Nanobody design against a Suillus ricin B lectin domain protein

The target is a ricin B lectin domain-containing protein from Suillus: MSGFCGRVTNVKYYDVPLTVDDGGDEWTGIYRWDEPTQTHLMAVKNNAAADTYLAWDDDMMAGTSDREYWWNLFTTQGKMAFRVPNKPGSTEGFYTLHMEADLSIILKYQVGDPTDAQLWTVLDE

The starting nanobody, numbered sequentially along its chain, is: QVQLQESGGGLVQAGGSLRLSCAVSGSFSSVVKMGWYRQAPGKQREFVASITSSGTINYRDSVKGRFTISRDNAKNTVYLQMNSLKPEDTAVYYCNAKVRLSPGSLSLHRYWGQGTQVTVSS

Structure prediction before any mutation:
């Protein structure tokens, strides 16, 4: 398990990469193993915009923060999901970064493995 | 540019009702949250109600049960039905919207309307 650098695209809606208005579409994923919780964590930083990290708000909307947010990281076949546990320590259900058909980005409650709309890949080109 | 236009304010007697509307127009990708704030003379602006695109609703405690927020996502319009109005509800009511300007963008922008006066006479 390691970090990444590149553009981040949704597996289902892959034409529009994840971006910020002032910083563009290139990101760095910073990997961490959290020993106390035995979980894979990732912070996702915008490469151009200062102090800009992938995060979420109280309304379960995807957004940015000026501080790292450490997502619960799920991986499968080179794809990633960025998750928030339903409760601290939960392994059952997660609010998961999800792209809708209208290309908006939300946190969606998911039990079980992430769907294609909740999986993300990195393009290095 | 994004613009918010409120309507529906006016003068009403205590116990009466008013319905406020706010429409979002301009160039944007989506409106993720809409809400109402109010400001009485000499006081700070205060939260009244909000509704997200997913349907999550919040109210200020003093208006719960009297005010109802709703939205029409197709029109990007939010409504505030205000019943059982009291003189302490007198204020300028401002619409607020949290907006994404571009598809795939994580950036959220807040816009304010010009305000609409609500006056409740005793």
């Amino acid at each position: 398990m390691s970090g990444f650098c590149g553009r981040v695209t949704n597996v289902k809606y892959y034409d529009v990469p994840l971006t910020v208005d002032d910083g563009g579409d290139e990101w760095t994923g910073i990997y961490r193993w959290d020993e106390p919780t035995q979980t894979h964590l990732m912070a996702v930083k915008n490469n151009a915009a200062a102090d800009t990290y992938l995060a979420w708000d109280d309304d379960m909307m995807a957004g940015t923060s000026d501080r790292e947010y450490w997502w619960n990281l799920f991986t499968t076949q080179g794809k990633m999901a960025f998750r928030v546990p339903n409760k601290p320590g939960s392994t059952e259900g997660f609010y998961t970064l999800h792209m809708e058909a209208d290309l908006s980005i939300i946190l969606k409650y998911q039990v079980g493995d992430p769907t294609d709309a909740q999986l993300w890949t990195v393009l290095d080109e | 540019q994004v613009q918010l236009q409120e309507s529906g304010g006016g003068l009403v007697q205590a116990g009466g009702s008013l319905r406020l509307s706010c429409a979002v127009s301009g160039s944007f990708s989506s409106v993720v949250k809409m809400g109402w704030y109010r400001q009485a003379p000499g006081k700070q602006r205060e939260f009244v109600a909000s509704i997200t695109s997913s349907g999550t609703i919040n109210y200020r405690d003093s208006v719960k049960g009297r005010f109802t927020i709703s939205r029409d996502n197709a029109k990007n319009t939010v409504y505030l039905q205000m019943n059982s109005l009291k003189p302490e509800d007198t204020a300028v009511y401002y619409c607020n919207a949290k907006v994404r300007l571009s598809p795939g963008s994580l950036s959220l922008h807040r816009y304010w309307g010009q305000g609409t006066q609500v006056t409740v006479s005793s």

All structures and outcomes here are computed, so effects on binding are plausible estimates rather than measurements.

The first trial, L106W, gives a much lower predicted affinity. In CDR3, the binder's Leu106 nestles among the target's Leu18, Trp27, Leu54, Ala62, Gly63, Thr64 and Ile105, with a backbone hydrogen bond to Thr19. The tryptophan variant cannot be placed reliably, probably because its ring is too large for this pocket.

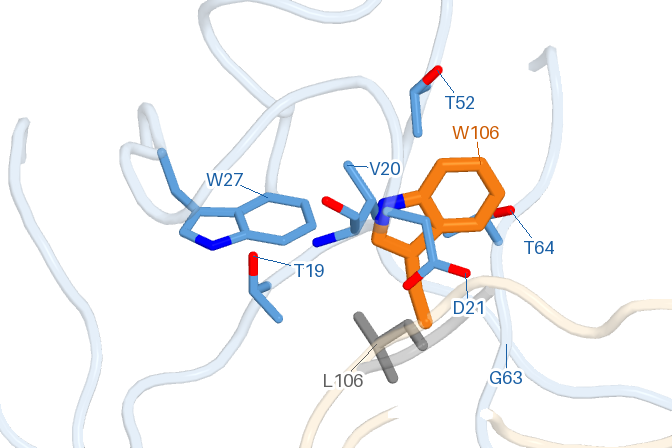
L106W laid onto the earlier pose near target Thr19, Trp27 and Thr64, with the old side chain gray, the new one orange and target residues blue. Dashes in these pictures mark polar contacts in a single prediction; some don't hold up in repeat predictions, and the text doesn't count them.

L108Y leaves predicted affinity about the same. Leu108 in CDR3 only grazes the target, whereas tyrosine rests against target Ala62 and hydrogen bonds to its backbone. However, the binder's Arg100 loses its hydrogen bonds and Leu106 its contact with target Leu18, which may cancel the gain. The mutation is not kept.

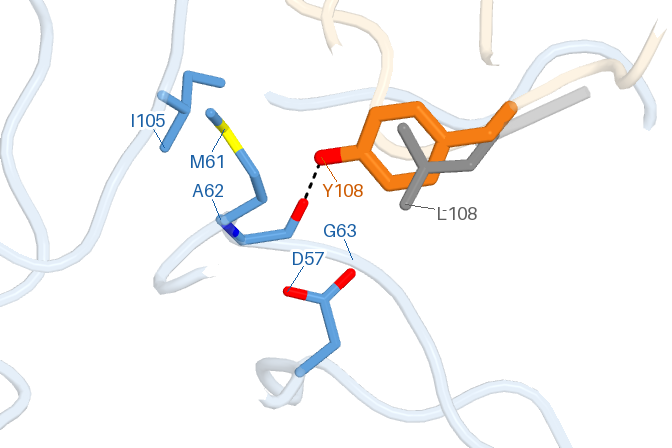
L108Y beside target Asp57, Ala62 and Gly63.

With R100A, the modelled interface improves. Arg100 in CDR3 hydrogen bonds to the backbone of target Ala62 and Ile105. Alanine makes no lasting contact, but the binder's Pro103 now reaches target Val16. Removing a long side chain may let the loop settle better, and the variant becomes the working design.

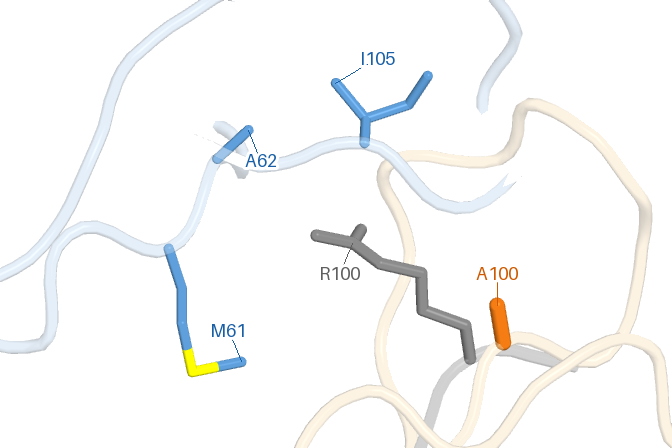
R100A near target Met61, Ala62 and Ile105.

K33M+S105L is predicted to weaken binding. In CDR1, methionine keeps Lys33's contact with target Met61 but loses the salt bridge to Asp59. In CDR3, leucine lies against target Val20 and Asp21 without Ser105's hydrogen bond to Asp21. The nanobody also shifts position, and neither mutation can be blamed separately.

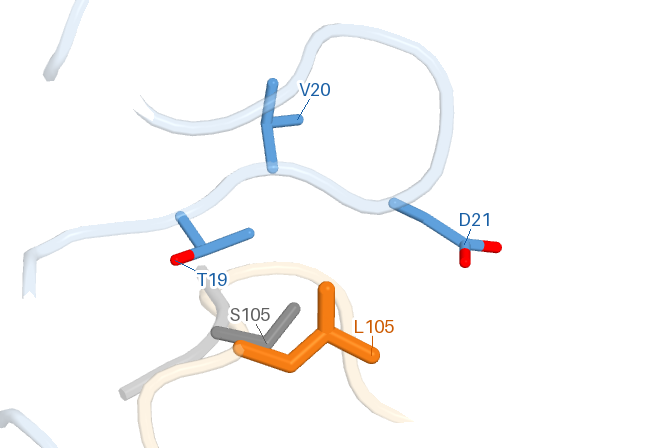
S105L beside target Thr19, Val20 and Asp21.

The modelled interface deteriorates sharply with S105Y. Serine's hydrogen bond to target Asp21 gives way to a complex too uncertain to interpret. Tyrosine also has a hydroxyl, but probably holds it too far out, on too bulky a ring, to stand in for serine.

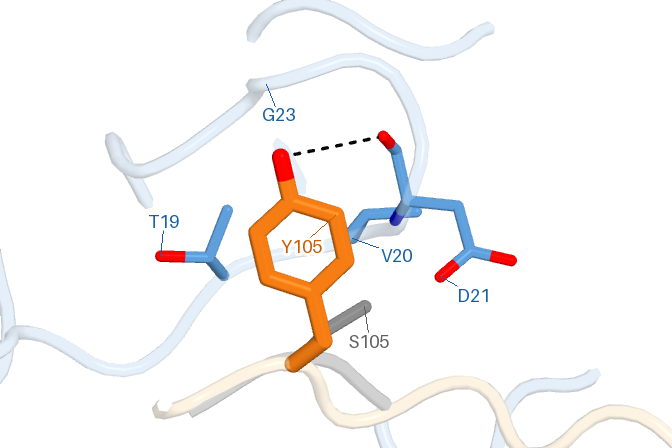
S105Y near target Val20, Asp21 and Gly23.

S107R lowers predicted affinity. Ser107 in CDR3 touches target Asp21 and hydrogen bonds to its backbone. Arginine lies against Val20 and Asp21 but forms neither that bond nor a salt bridge, and the binder's Leu106 loses contact with target Thr64. A nearby opposite charge does not guarantee a useful pairing.

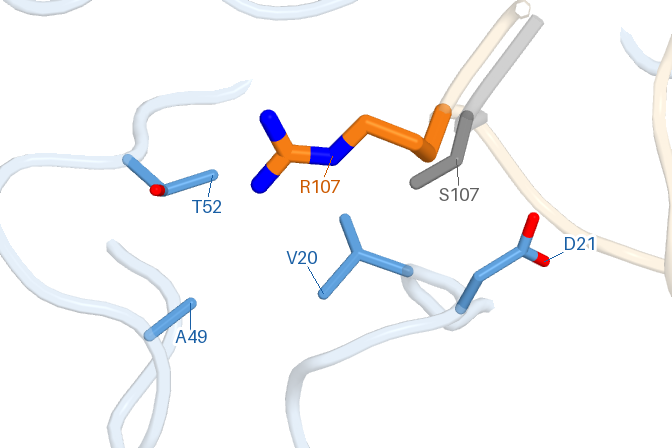
S107R near target Val20, Asp21 and Ala49.

S30D is predicted to weaken binding greatly. Ser30 in CDR1 sits against target Asp102, so the new aspartate brings two negative charges together. Their repulsion likely outweighs its new contact with target Ser104.

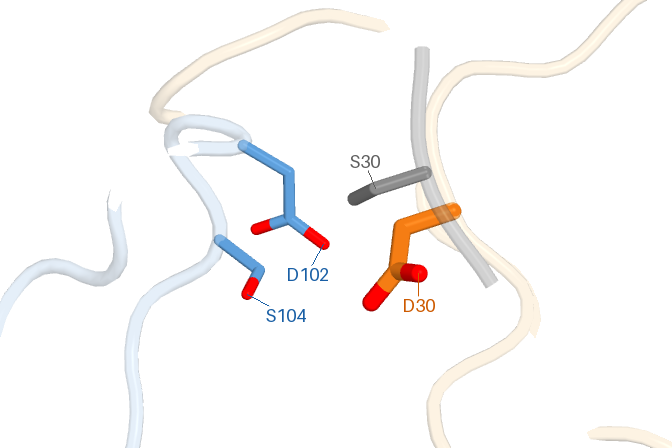
S30D beside target Asp102 and Ser104.

With S107G, the modelled interface deteriorates. Glycine hardly reaches target Asp21 and lacks serine's hydrogen bond to its backbone. The binder's Leu101 and Ser102 gain backbone hydrogen bonds to Asp21, but His109 loses its bond there and Leu106 leaves target Thr64. Since both a larger and a smaller residue fare worse, serine's own hydrogen bond probably matters.

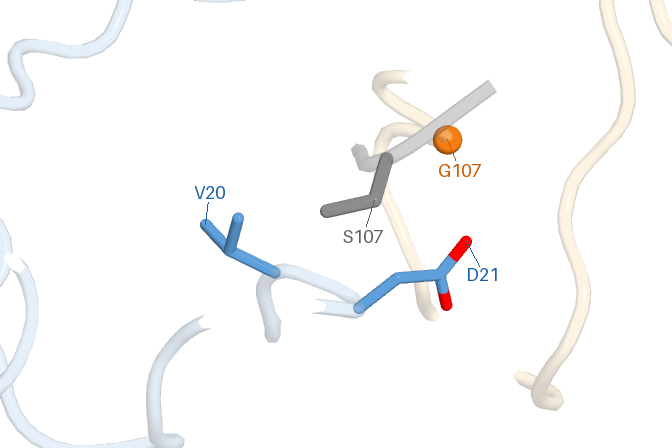
S107G beside target Val20 and Asp21.

Predicted affinity is higher with K33S. Serine gives up the lysine's salt bridge to target Asp59 while still touching Met61. The binder's framework residue Phe47 now meets target Asp58 and Asp59, and Val32 meets target Ser104, though Leu106 loses Thr64. A short side chain may let this face of the nanobody sit closer. K33S joins R100A in the working design.

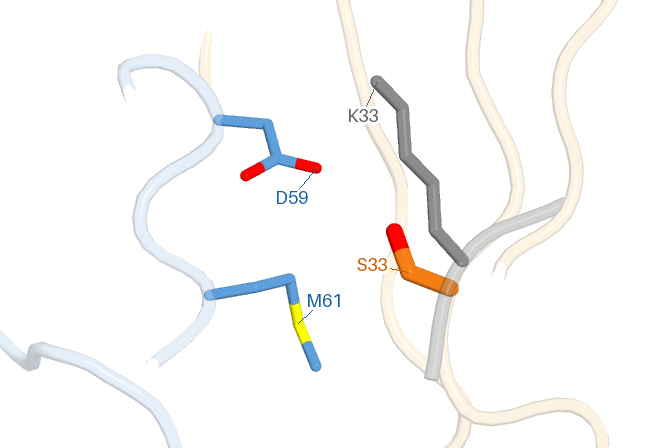
K33S beside target Asp59 and Met61.

R110L makes no appreciable difference to predicted affinity. Arg110 in CDR3 forms a salt bridge with target Asp57, while leucine has no persistent contact. The bridge seems to contribute little, perhaps because water competes for both charges. The working design keeps arginine.

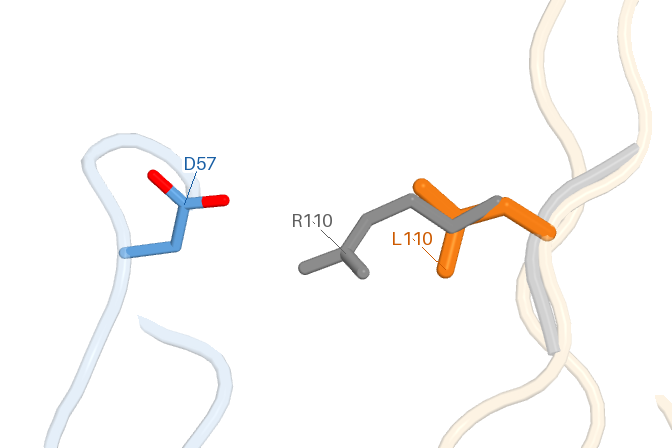
R110L near target Asp57.

The modelled interface deteriorates with S53F+G104R. In CDR2, phenylalanine loses Ser53's hydrogen bond to target Asp102 and only brushes that residue. In CDR3, arginine lies against the target's hydrophobic Val16, Met99 and Leu103, and Gly104's backbone hydrogen bond to Thr19 disappears. Either lost bond could matter, as could placing a charge on a nonpolar patch, but the trial does not separate them.

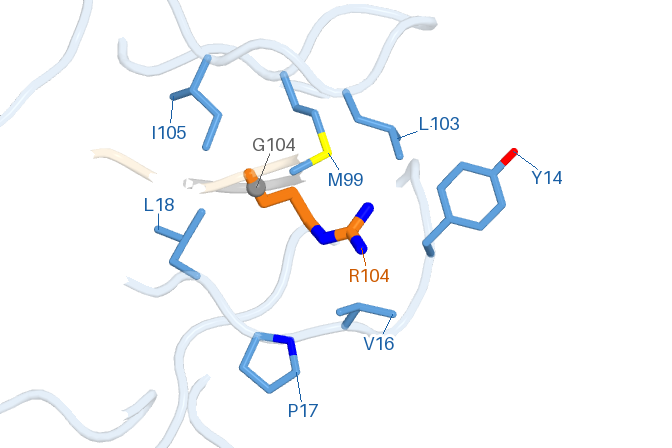
G104R among target Val16, Met99 and Leu103.

S33R is predicted to weaken binding. Arginine keeps serine's contact with target Met61 and restores a salt bridge to Asp59, while the binder's Leu106 regains target Thr64. These added contacts do not explain the decline. Serine outperforms both lysine and arginine here, suggesting that a long, charged side chain costs more than its bridge returns.

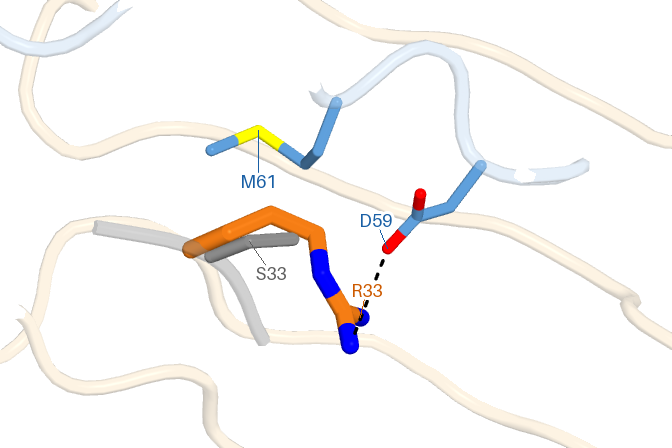
S33R beside target Asp59 and Met61.

Predicted affinity falls steeply with L106Y. Leucine fills the pocket lined by target Leu18, Trp27, Leu54 and Ile105, whereas the tyrosine variant has no dependable binding position. As with tryptophan, a rigid aromatic ring seems a poor match for the space.

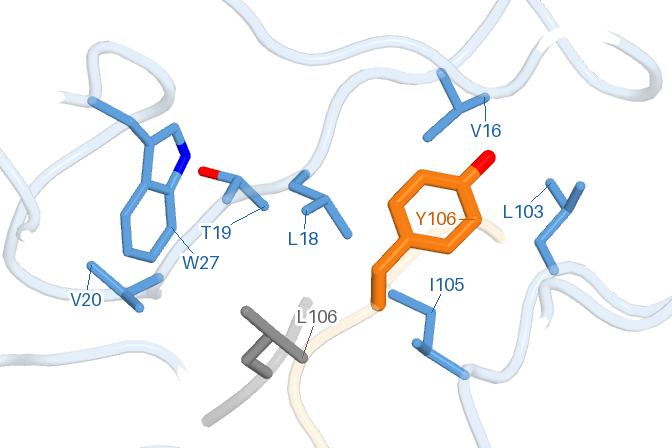
L106Y laid onto the earlier pose near target Leu18, Trp27 and Ile105.

S107Y makes the modelled interface deteriorate markedly. The ring rests against target Val20 and Asp21, and the binder's Leu106 regains target Thr64, but serine's hydrogen bond to the Asp21 backbone is gone. All three replacements of Ser107 share that loss, although it does not explain why tyrosine fares worst.

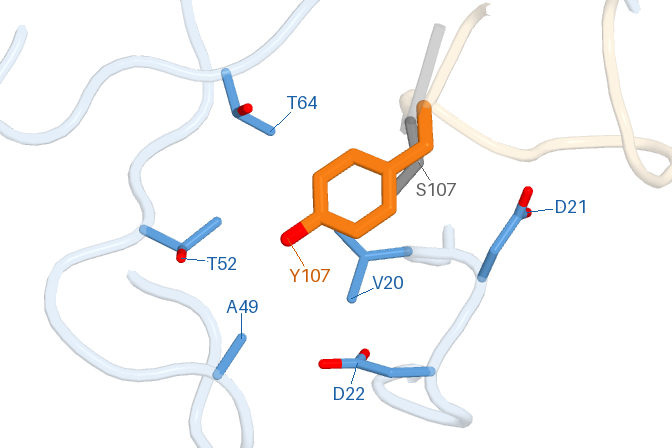
S107Y near target Val20, Asp21 and Asp22.

T52K+N58Y, both in CDR2, is predicted to strengthen binding. The binder's Thr52 by now makes only glancing contacts. Lysine forms a salt bridge with target Asp59, hydrogen bonds to its backbone and lies against Met61 and Ile106, so both its charged tip and its nonpolar stem find partners. Tyr58 retains asparagine's contact with target Met60 and adds a hydrogen bond to the Leu107 backbone. Either mutation or both may account for the gain, and the pair enters the working design.

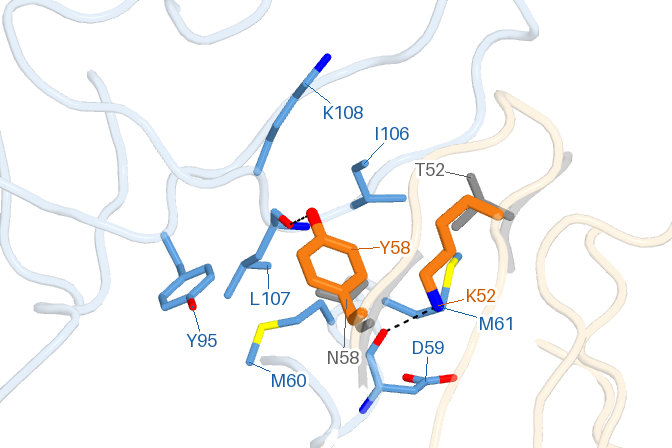
T52K+N58Y near target Asp59, Met60, Met61, Ile106 and Leu107.

L106Q is predicted to weaken binding severely. Leucine's snug fit against target Leu18, Trp27 and Ile105 is replaced by a complex that cannot be modelled with confidence. Glutamine is close to leucine in size but polar, so the pocket appears to need hydrophobicity as well as the right shape.

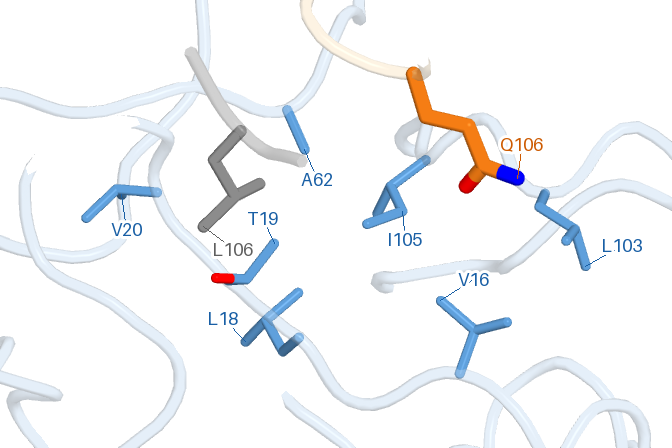
L106Q laid onto the earlier pose near target Leu18, Ala62 and Ile105.

With K52L, predicted affinity is lower. Leucine preserves the contacts with target Met61 and Ile106 but loses both the salt bridge and the hydrogen bond to Asp59. The binder's Val32 also leaves target Ser104, and Gly104 loses a backbone bond to target Leu103. This suggests that lysine's charged tip contributes, and Lys52 stays.

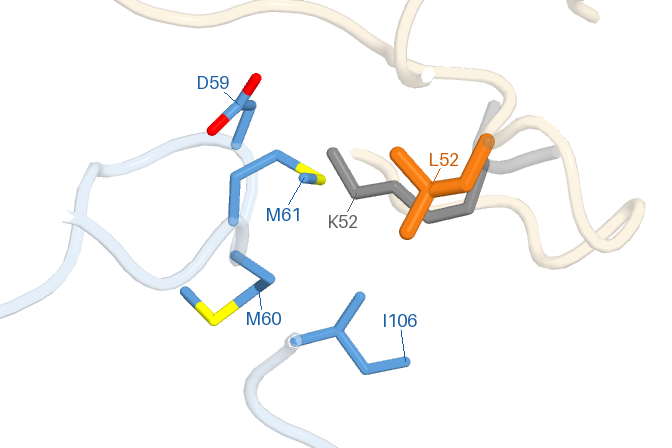
K52L beside target Asp59, Met61 and Ile106.

The best design overall carries K33S+T52K+N58Y+R100A. Its interface is modelled with confidence, and its predicted affinity is much higher than that of the starting nanobody.

Its sequence is: QVQLQESGGGLVQAGGSLRLSCAVSGSFSSVVSMGWYRQAPGKQREFVASIKSSGTIYYRDSVKGRFTISRDNAKNTVYLQMNSLKPEDTAVYYCNAKVALSPGSLSLHRYWGQGTQVTVSS

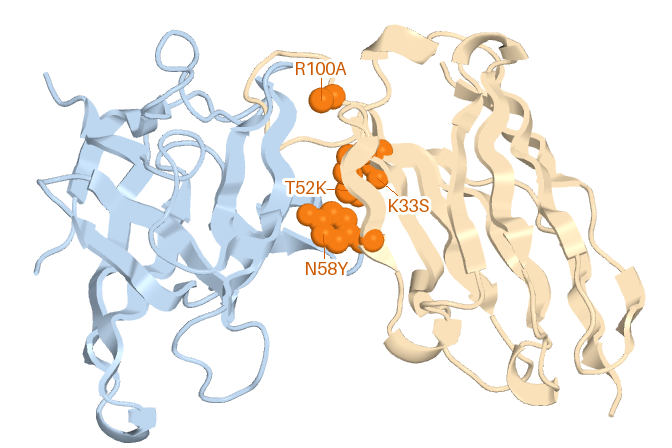
The final complex, with the target pale blue, the binder pale orange and side chains that differ from the start shown as orange spheres.

The predictions favor a binder anchored by Leu106 in the pocket around target Leu18, Trp27, Leu54 and Ile105, where aromatic rings and a polar amide are poorly tolerated. On either side, they favor the small hydroxyl side chains of Ser105 and Ser107, which hydrogen bond to target Asp21. Gly104, with its backbone bond to target Thr19, and Ser53, bonded to target Asp102, also look worth keeping, though they were only changed together.

Around target Asp59, Met60 and Met61, the predictions favor lysine at binder position 52, accompanied by Tyr58, and a short serine at 33 that may leave room for Phe47. Alanine is preferred to arginine at 100, while the mutations tried at 108 and 110 make little difference. The things to avoid are a negative charge at binder position 30 beside target Asp102, bulk at 105 or 107, and long basic side chains at 33, even when they form a salt bridge.